Designing a nanobody against a retron-type reverse transcriptase-like protein

The target is a retron-type reverse transcriptase-like protein from Clostridia, or possibly one domain of it.

Target sequence: MKYYSLIDKVYRIENLKKAYGAVKANNGAPGVDGQTVRAFGENLDDEIVKLHLELKTGTYRPSPVLRVEIPKPDGGKRLLGIPTVRDRVVQQALLNVLQPIFD

Starting nanobody, numbered sequentially along the chain: QVQLVESGGGLVQAGGSLRLSCAASGSISSINFMGWYRQAPGKERELVAAILIRSGATYYADSVKGRFTISRDNAKNTVYLQMNSLKPEDTAVYYCAALERYSSGRYWGQGTQVTVSS

Predicted starting complex, target first:
Amino acid sequence: MKYYSLIDKVYRIENLKKAYGAVKANNGAPGVDGQTVRAFGENLDDEIVKLHLELKTGTYRPSPVLRVEIPKPDGGKRLLGIPTVRDRVVQQALLNVLQPIFD
Amino acid sequence: QVQLVESGGGLVQAGGSLRLSCAASGSISSINFMGWYRQAPGKERELVAAILIRSGATYYADSVKGRFTISRDNAKNTVYLQMNSLKPEDTAVYYCAALERYSSGRYWGQGTQVTVSS
């Protein structure tokens, strides 16, 4: 047997927990749902199992990013999109699997 | 706005079976995940089984795989935990939880005691 689905590797509980560890280390502001990195971690088992099942069944859908304006050094404004913590965990879980392939 | 009521706990001998029920009421349309947690004396609360409401996909902790089954009654807003081959280490308060699809909204029942005697 030579092939496994890459999505299977992405949604493994161990990979999702590793992904949260990286998101926690980078910290950052909450997205549209207001859930902080700390709050996600306080309910980590729930959050991870929910993501695991949603990814496994193809029912995961990302939330909109939170749009914020930050000032530029030259006096203009820059738009920044802040994903939710749960969406950042999914993004990191994908990177954990895909980055070794494209290095 | 979501109320969860557990029932079905009790005293049972090792090797026996119990079936827990969790009835959900209120504004339940946003709930997409329900699960059973347990907390034994002196231990942290742990997730033992969960189900996605729409797909029916299930999760089990390793300590209960093959012995516990989570299911949902498609006509009643009720989730069940069938617990077979019970062991004294399964003794705990069992809590039902429900999570909303997109927010961090979380609801808990008040718990039901399960005691497994040798």

All structures and outcomes here are computed predictions, and none has been confirmed by experiment.

1. Problem: In the binder's CDR3, the backbone of E100 hydrogen-bonds to target K50, while R106 hydrogen-bonds to target N43 and forms salt bridges with D46 and E47. What does E100R+R106F do? Solution: Predicted affinity falls sharply, and the starting design remains the baseline. No reliable binding arrangement emerges. Removing a positive charge beside acidic target residues is a likely cause, although the mutations are not tested separately.

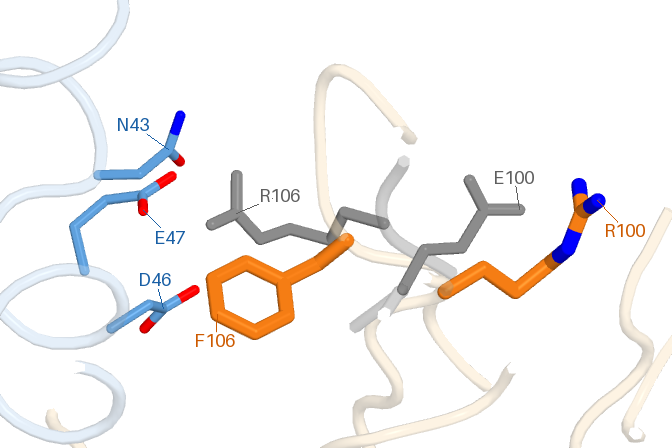
R106F and E100R on the baseline pose near target N43, D46 and E47, with old side chains gray, new ones orange and target residues blue. Dashes in these pictures mark polar contacts in a single prediction; a bond that most other predictions lack is treated as absent in the text.

2. Problem: In CDR1, N32 hydrogen-bonds to target E54 and F33 rests against target V49 and K50. The backbone of R101 in CDR3 also hydrogen-bonds to that lysine. How does N32D+F33A+R101D fare? Solution: It is a poorer predicted binder and is set aside. Its placement is uncertain, but alanine probably leaves a gap where the ring covered the target helix.

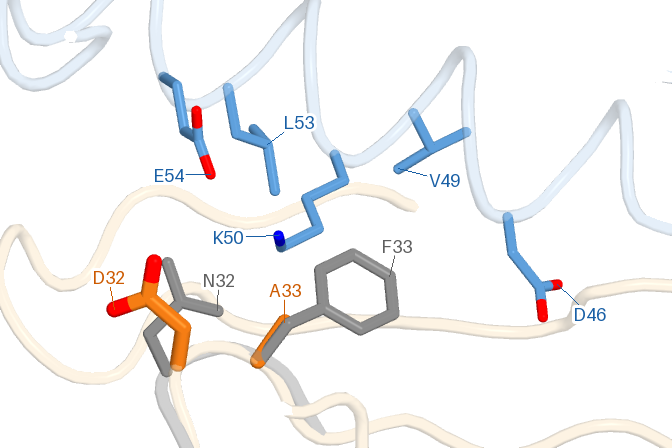
N32D and F33A on the baseline pose, with target D46, V49, K50, L53 and E54.

3. Problem: In CDR2, S55 only grazes target T57, and T58 only grazes target L53. What follows from S55G+T58A? Solution: Predicted affinity falls, so the baseline stays. The variant has no dependable pose, and such faint contacts do not explain the loss. A change in the loop's shape or flexibility is one possibility.

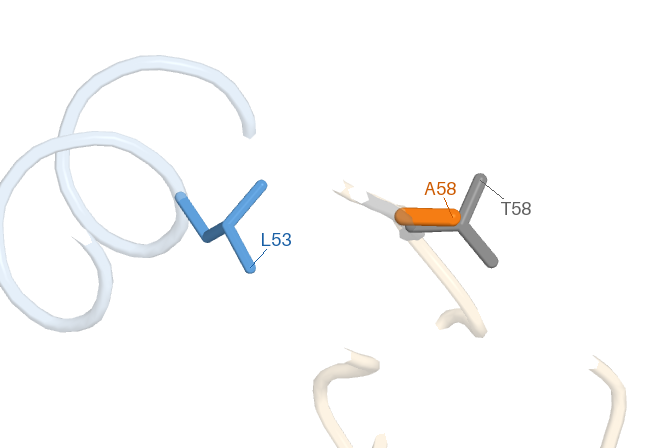
T58A beside target L53.

4. Problem: Binder N32 hydrogen-bonds to target E54, F33 lies against target V49 and K50, and S104 in CDR3 touches target Q35. What happens with N32D+F33Y+S104F? Solution: Predicted affinity rises greatly, and this variant becomes the baseline. D32 forms a salt bridge with target K50. Y33 keeps the old ring's contacts and adds packing and a hydrogen bond to target D46. F104 lies against target Q35, with its backbone hydrogen-bonded to N43. Binder L52, A57 and Y59 gain contacts with target K50, L53 and I13, respectively, while L52 leaves target E54, E100 loses its bond to target K50, and R106 loses its salt bridge to target E47. Charge pairing and the added hydroxyl plausibly suit this charged helix, but the credit belongs to the mutations together.

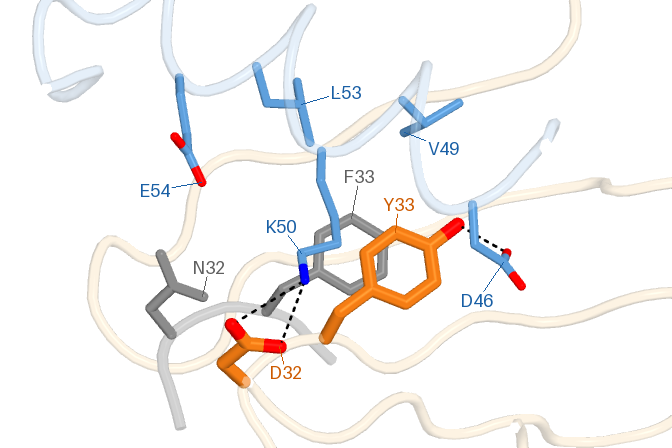
F33Y and N32D with target D46, V49, K50, L53 and E54.

5. Problem: I28 in CDR1 has no lasting contact with the target, and S103 in CDR3 just brushes target Q35 and E47. How does I28T+S103T compare with the baseline? Solution: It is a better predicted binder, and both mutations join the baseline. Neither threonine touches the target consistently, so the contacts leave the gain unexplained. An indirect effect on loop shape is possible.

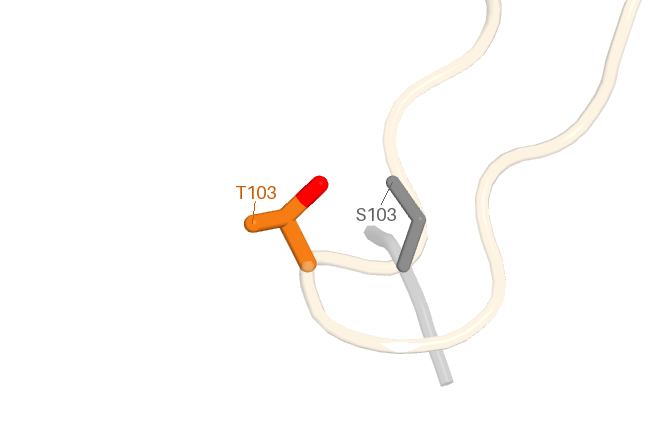
S103T, with no target residue near enough to be drawn.

6. Problem: Binder T58 lightly touches target L53, and L99 in CDR3 sits against target N43, E47 and K50. What is the effect of T58M+L99N? Solution: Predicted affinity falls steeply, and the baseline is kept. M58 still only skims target L53, while N99 hydrogen-bonds to target D46 and touches K50. Elsewhere, framework Y37 loses its packing against target D46, Y59 leaves target I13, and R106 loses a hydrogen bond to the backbone of target E42. Asparagine may disturb the arrangement around target D46, costing more than its new bond returns.

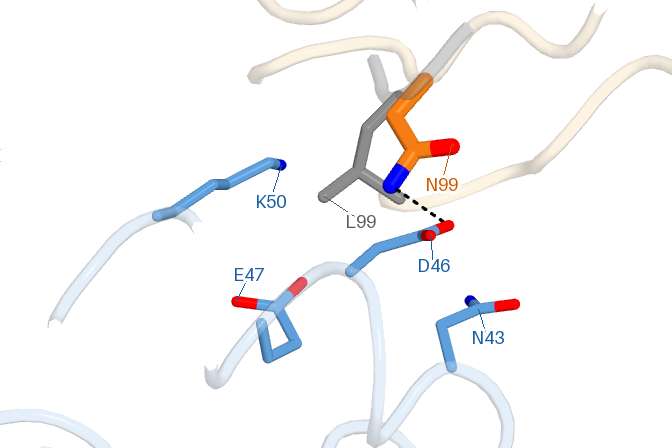
L99N among target N43, D46, E47 and K50.

7. Problem: Binder Y33 hydrogen-bonds to target D46 and covers V49 and K50, while F104 lies against target D33 and Q35. What does Y33H+F104Q bring? Solution: The variant is a much poorer predicted binder and is dropped. It cannot be placed with confidence. Both replacements offer less nonpolar surface, and histidine may be too short to reproduce the tyrosine's hydrogen bond.

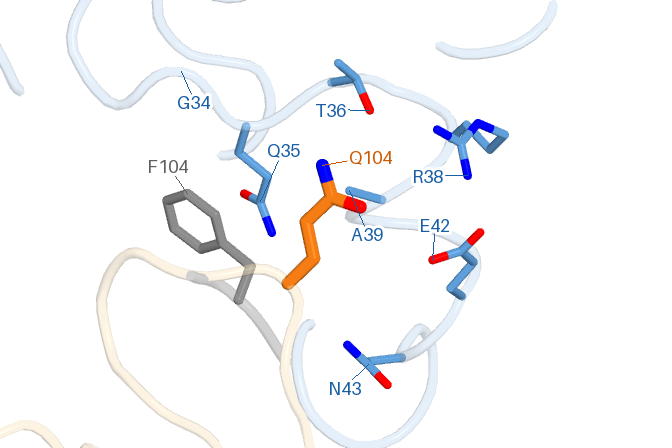
F104Q on the baseline pose, near target residues including Q35, A39 and N43.

8. Problem: Binder D32 pairs with target K50, T58 grazes target L53, and F104 contacts target D33, Q35 and N43. Where does D32N+T58E+F104L lead? Solution: Predicted affinity falls far below that of the baseline, which stands. No trustworthy complex is modelled. Restoring asparagine removes the charge that pairs with the lysine, and leucine lacks the flat aromatic face; either could matter, as could the added glutamate.

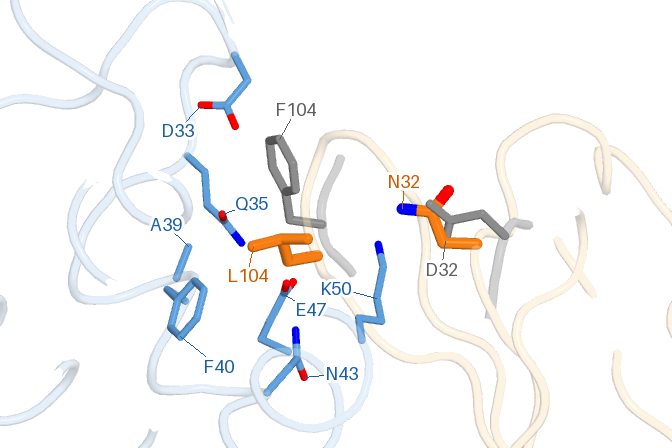
F104L and D32N on the baseline pose, near target residues including D33, Q35, N43 and K50.

9. Problem: Y59 in CDR2 rests on target I13, V49 and L53. Binder Y33 meets target D46, V49 and K50, and F104 meets target D33 and Q35. What comes of Y33I+Y59E+F104E? Solution: This is a far poorer predicted binder, and it is not retained. The nanobody docks differently, with E59 against target Q91 and L95. I33 has only glancing contact with target I7, L94 and L98, as does E104 with target Y4 and L6. Losing the aromatic rings probably removes much of what holds the earlier pose.

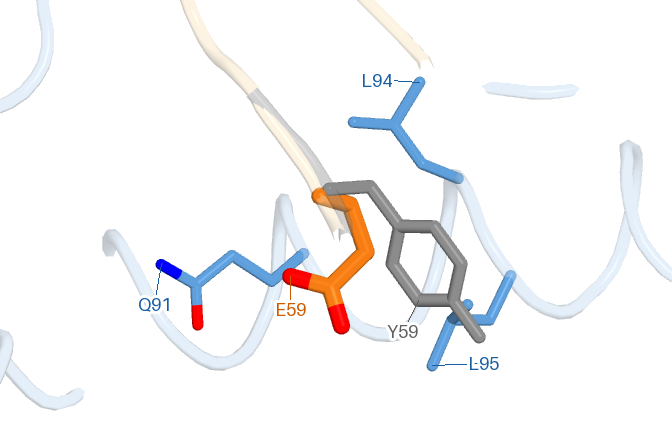
Y59E with target Q91, L94 and L95, the baseline binder overlaid on the variant's pose.

10. Problem: Binder T58 skims target L53, and L99 touches target N43, E47 and K50. R106 forms a salt bridge with target D46 and hydrogen-bonds to N43 and the E42 backbone. How does T58A+L99I+R106E perform? Solution: Predicted affinity falls heavily, leaving the baseline in place. The pose is unresolved, but glutamate at 106 would be expected to repel target D46, which arginine attracts.

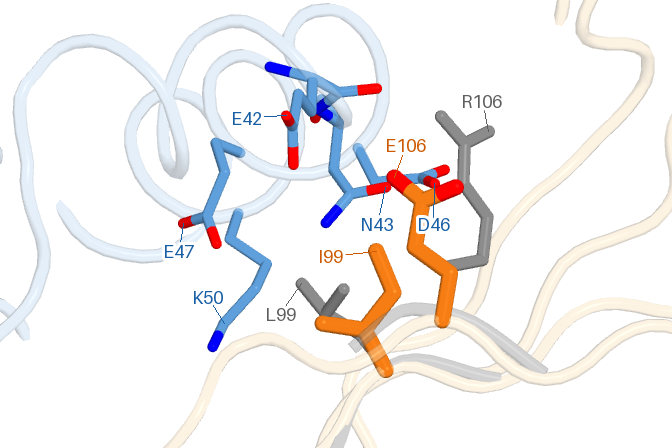
R106E and L99I on the baseline pose, with target E42, N43, D46, E47 and K50.

11. Problem: In CDR2, L52 leans on target K50 and L53, and A57 also touches target L53. What does L52D+A57I change? Solution: It gives a much poorer predicted binder, and neither mutation is kept. No clear docking emerges. Aspartate is probably ill suited to the target's leucine and the hydrocarbon stem of its lysine, while isoleucine may crowd the space that alanine fits.

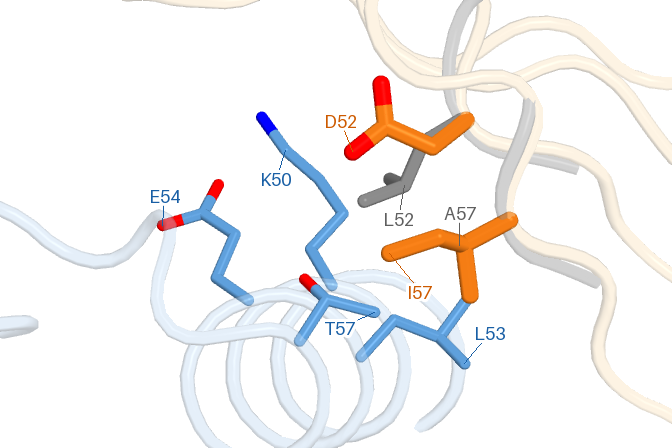
L52D and A57I on the baseline pose, with target K50, L53, E54 and T57.

12. Problem: Binder L52 contacts target K50 and L53, while R106 engages target E42, N43 and D46. What about L52H+R106L? Solution: The baseline holds, as predicted affinity falls by a wide margin. The binding geometry is uncertain. Leucine cannot supply arginine's salt bridge or side-chain hydrogen bonds, and a polar ring may fit poorly at binder position 52.

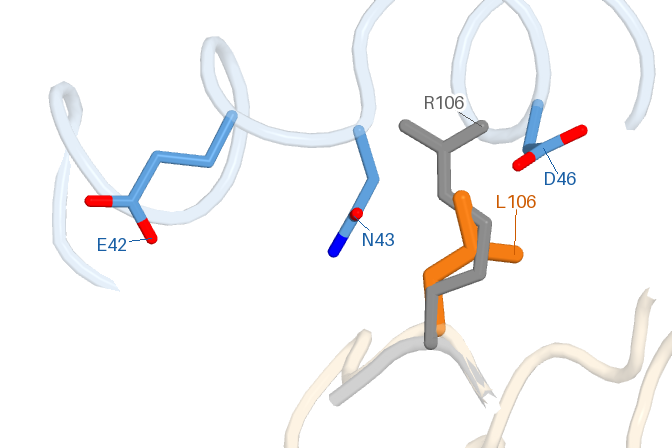
R106L on the baseline pose beside target E42, N43 and D46.

13. Problem: Binder Y33 and R106 both bond to target D46, and L52 lies against target K50 and L53. How does Y33Q+L52S+R106H turn out? Solution: A far poorer predicted binder results, and it is discarded. It finds no convincing placement. All the new side chains can form hydrogen bonds, which suggests that polarity alone cannot replace the reach, bulk and charge of the old ones.

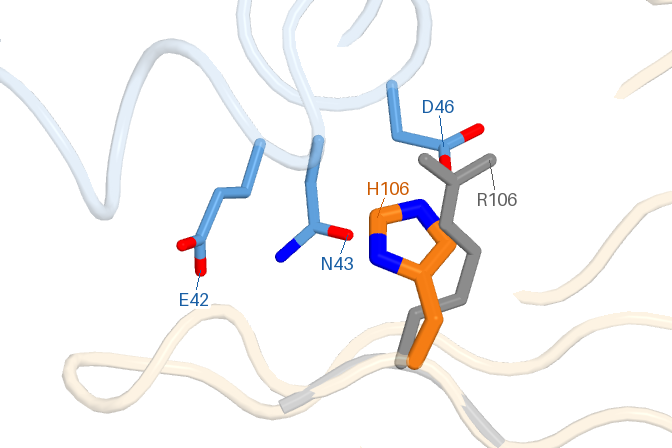
R106H on the baseline pose beside target E42, N43 and D46.

14. Problem: In CDR1, D32 forms a salt bridge with target K50, and Y33 contacts target D46, V49 and K50. What is expected of D32N+Y33N? Solution: Predicted affinity falls sharply, so the baseline is unchanged. No reliable pose is found. Since CDR3 is unaltered, this CDR1 pair appears important in its own right, although the roles of charge and ring are not separated.

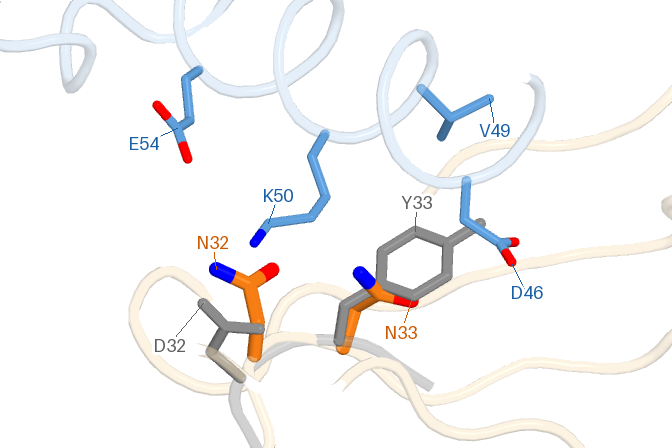
Y33N and D32N on the baseline pose, with target D46, V49, K50 and E54.

15. Problem: Binder L52 touches target K50 and L53, F104 rests on target D33 and Q35, and R106 bonds to target E42, N43 and D46. What does L52Y+F104S+R106T yield? Solution: It is a much poorer predicted binder and goes no further. Its position on the target is unclear. The short serine and threonine probably give up much of the CDR3 contact, and tyrosine may be too bulky at 52.

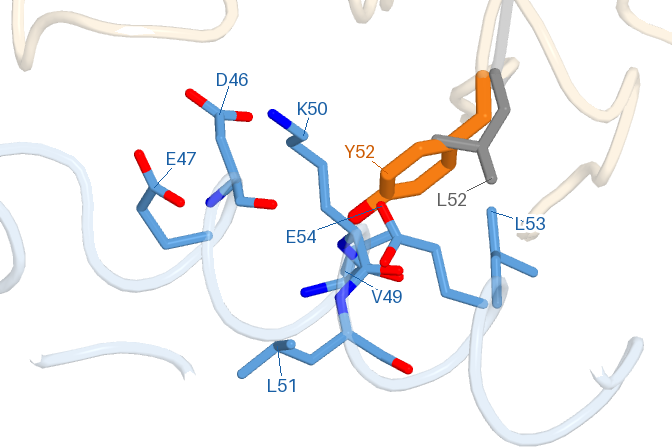
L52Y on the baseline pose, near target residues including V49, K50, L53 and E54.

16. Problem: Binder L52 and L99 both touch target K50, with L52 also on target L53 and L99 on target N43 and E47. How does this largely acidic helix respond to L52R+L99K? Solution: Predicted affinity falls greatly, and the baseline keeps its leucines. The complex is poorly defined. Both new positive charges would flank target K50, so local repulsion may outweigh any attraction to the surrounding acids.

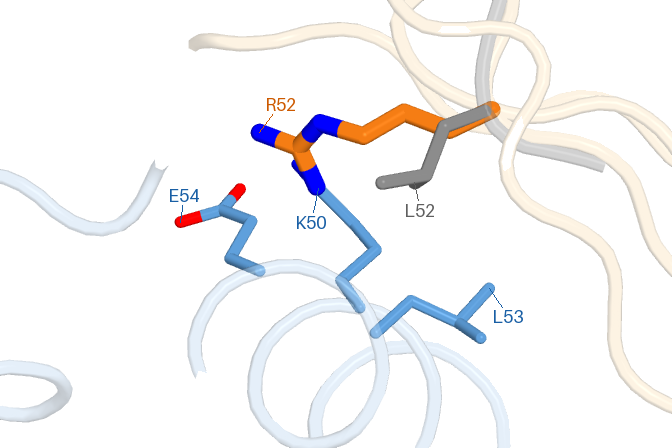
L52R on the baseline pose, with target K50, L53 and E54.

17. Problem: In CDR2, A57 sits against target L53, which binder T58 only brushes. What results from A57Q+T58L? Solution: The variant is a far poorer predicted binder and is not adopted. No pose can be assigned with confidence. Glutamine may need more room than position 57 offers, as may isoleucine in variant 11, though neither is tested alone.

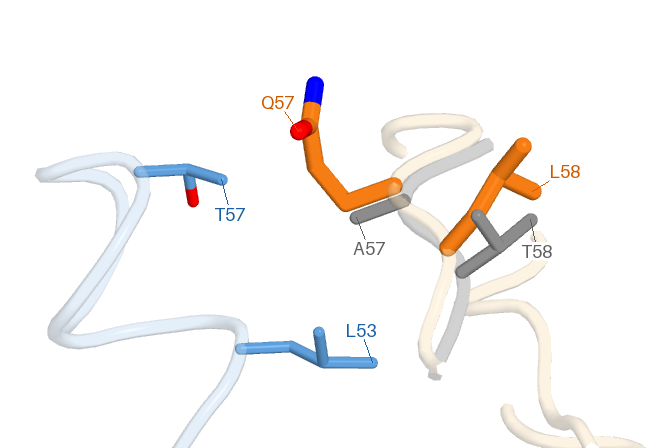
A57Q and T58L beside target L53 and T57.

The best design overall is variant 5, which carries I28T+N32D+F33Y+S103T+S104F relative to the start. It is a far better predicted binder than the starting nanobody, and its interface is modelled with moderate confidence.

Final sequence: QVQLVESGGGLVQAGGSLRLSCAASGSTSSIDYMGWYRQAPGKERELVAAILIRSGATYYADSVKGRFTISRDNAKNTVYLQMNSLKPEDTAVYYCAALERYTFGRYWGQGTQVTVSS

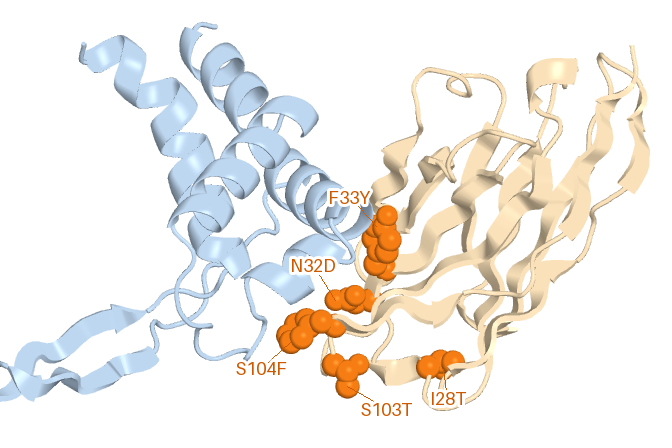
The final complex, with the target pale blue, the binder pale orange and side chains that differ from the start as orange spheres.

What does this target want from a binder? Every variant combines mutations, so preferences at single positions are inferences. The predictions favor charges matched to their immediate partners: an acidic residue at binder position 32 for target K50, and arginine at 106 for target D46, N43 and the E42 backbone. Binder tyrosines at 33 and framework position 37 complete the hydrogen bonding around target D46.

Around these polar contacts, the predictions favor well-fitted nonpolar side chains. Binder L47, L52, a small A57 and an aromatic Y59 cover the patch formed by target I13, V49 and L53. Leucines at 52 and 99 flank target K50, and phenylalanine at 104 meets the target loop at D33 and Q35. Threonines at 28 and 103 are favored as a pair, without steady contacts of their own.

The predictions argue against replacing binder R106, removing the large rings at 33, 59 or 104, putting polar or charged residues at 52 or 99, and enlarging 57. Every variant that alters binder T58 also has lower predicted affinity, so a faint contact is no assurance that a position is free to change.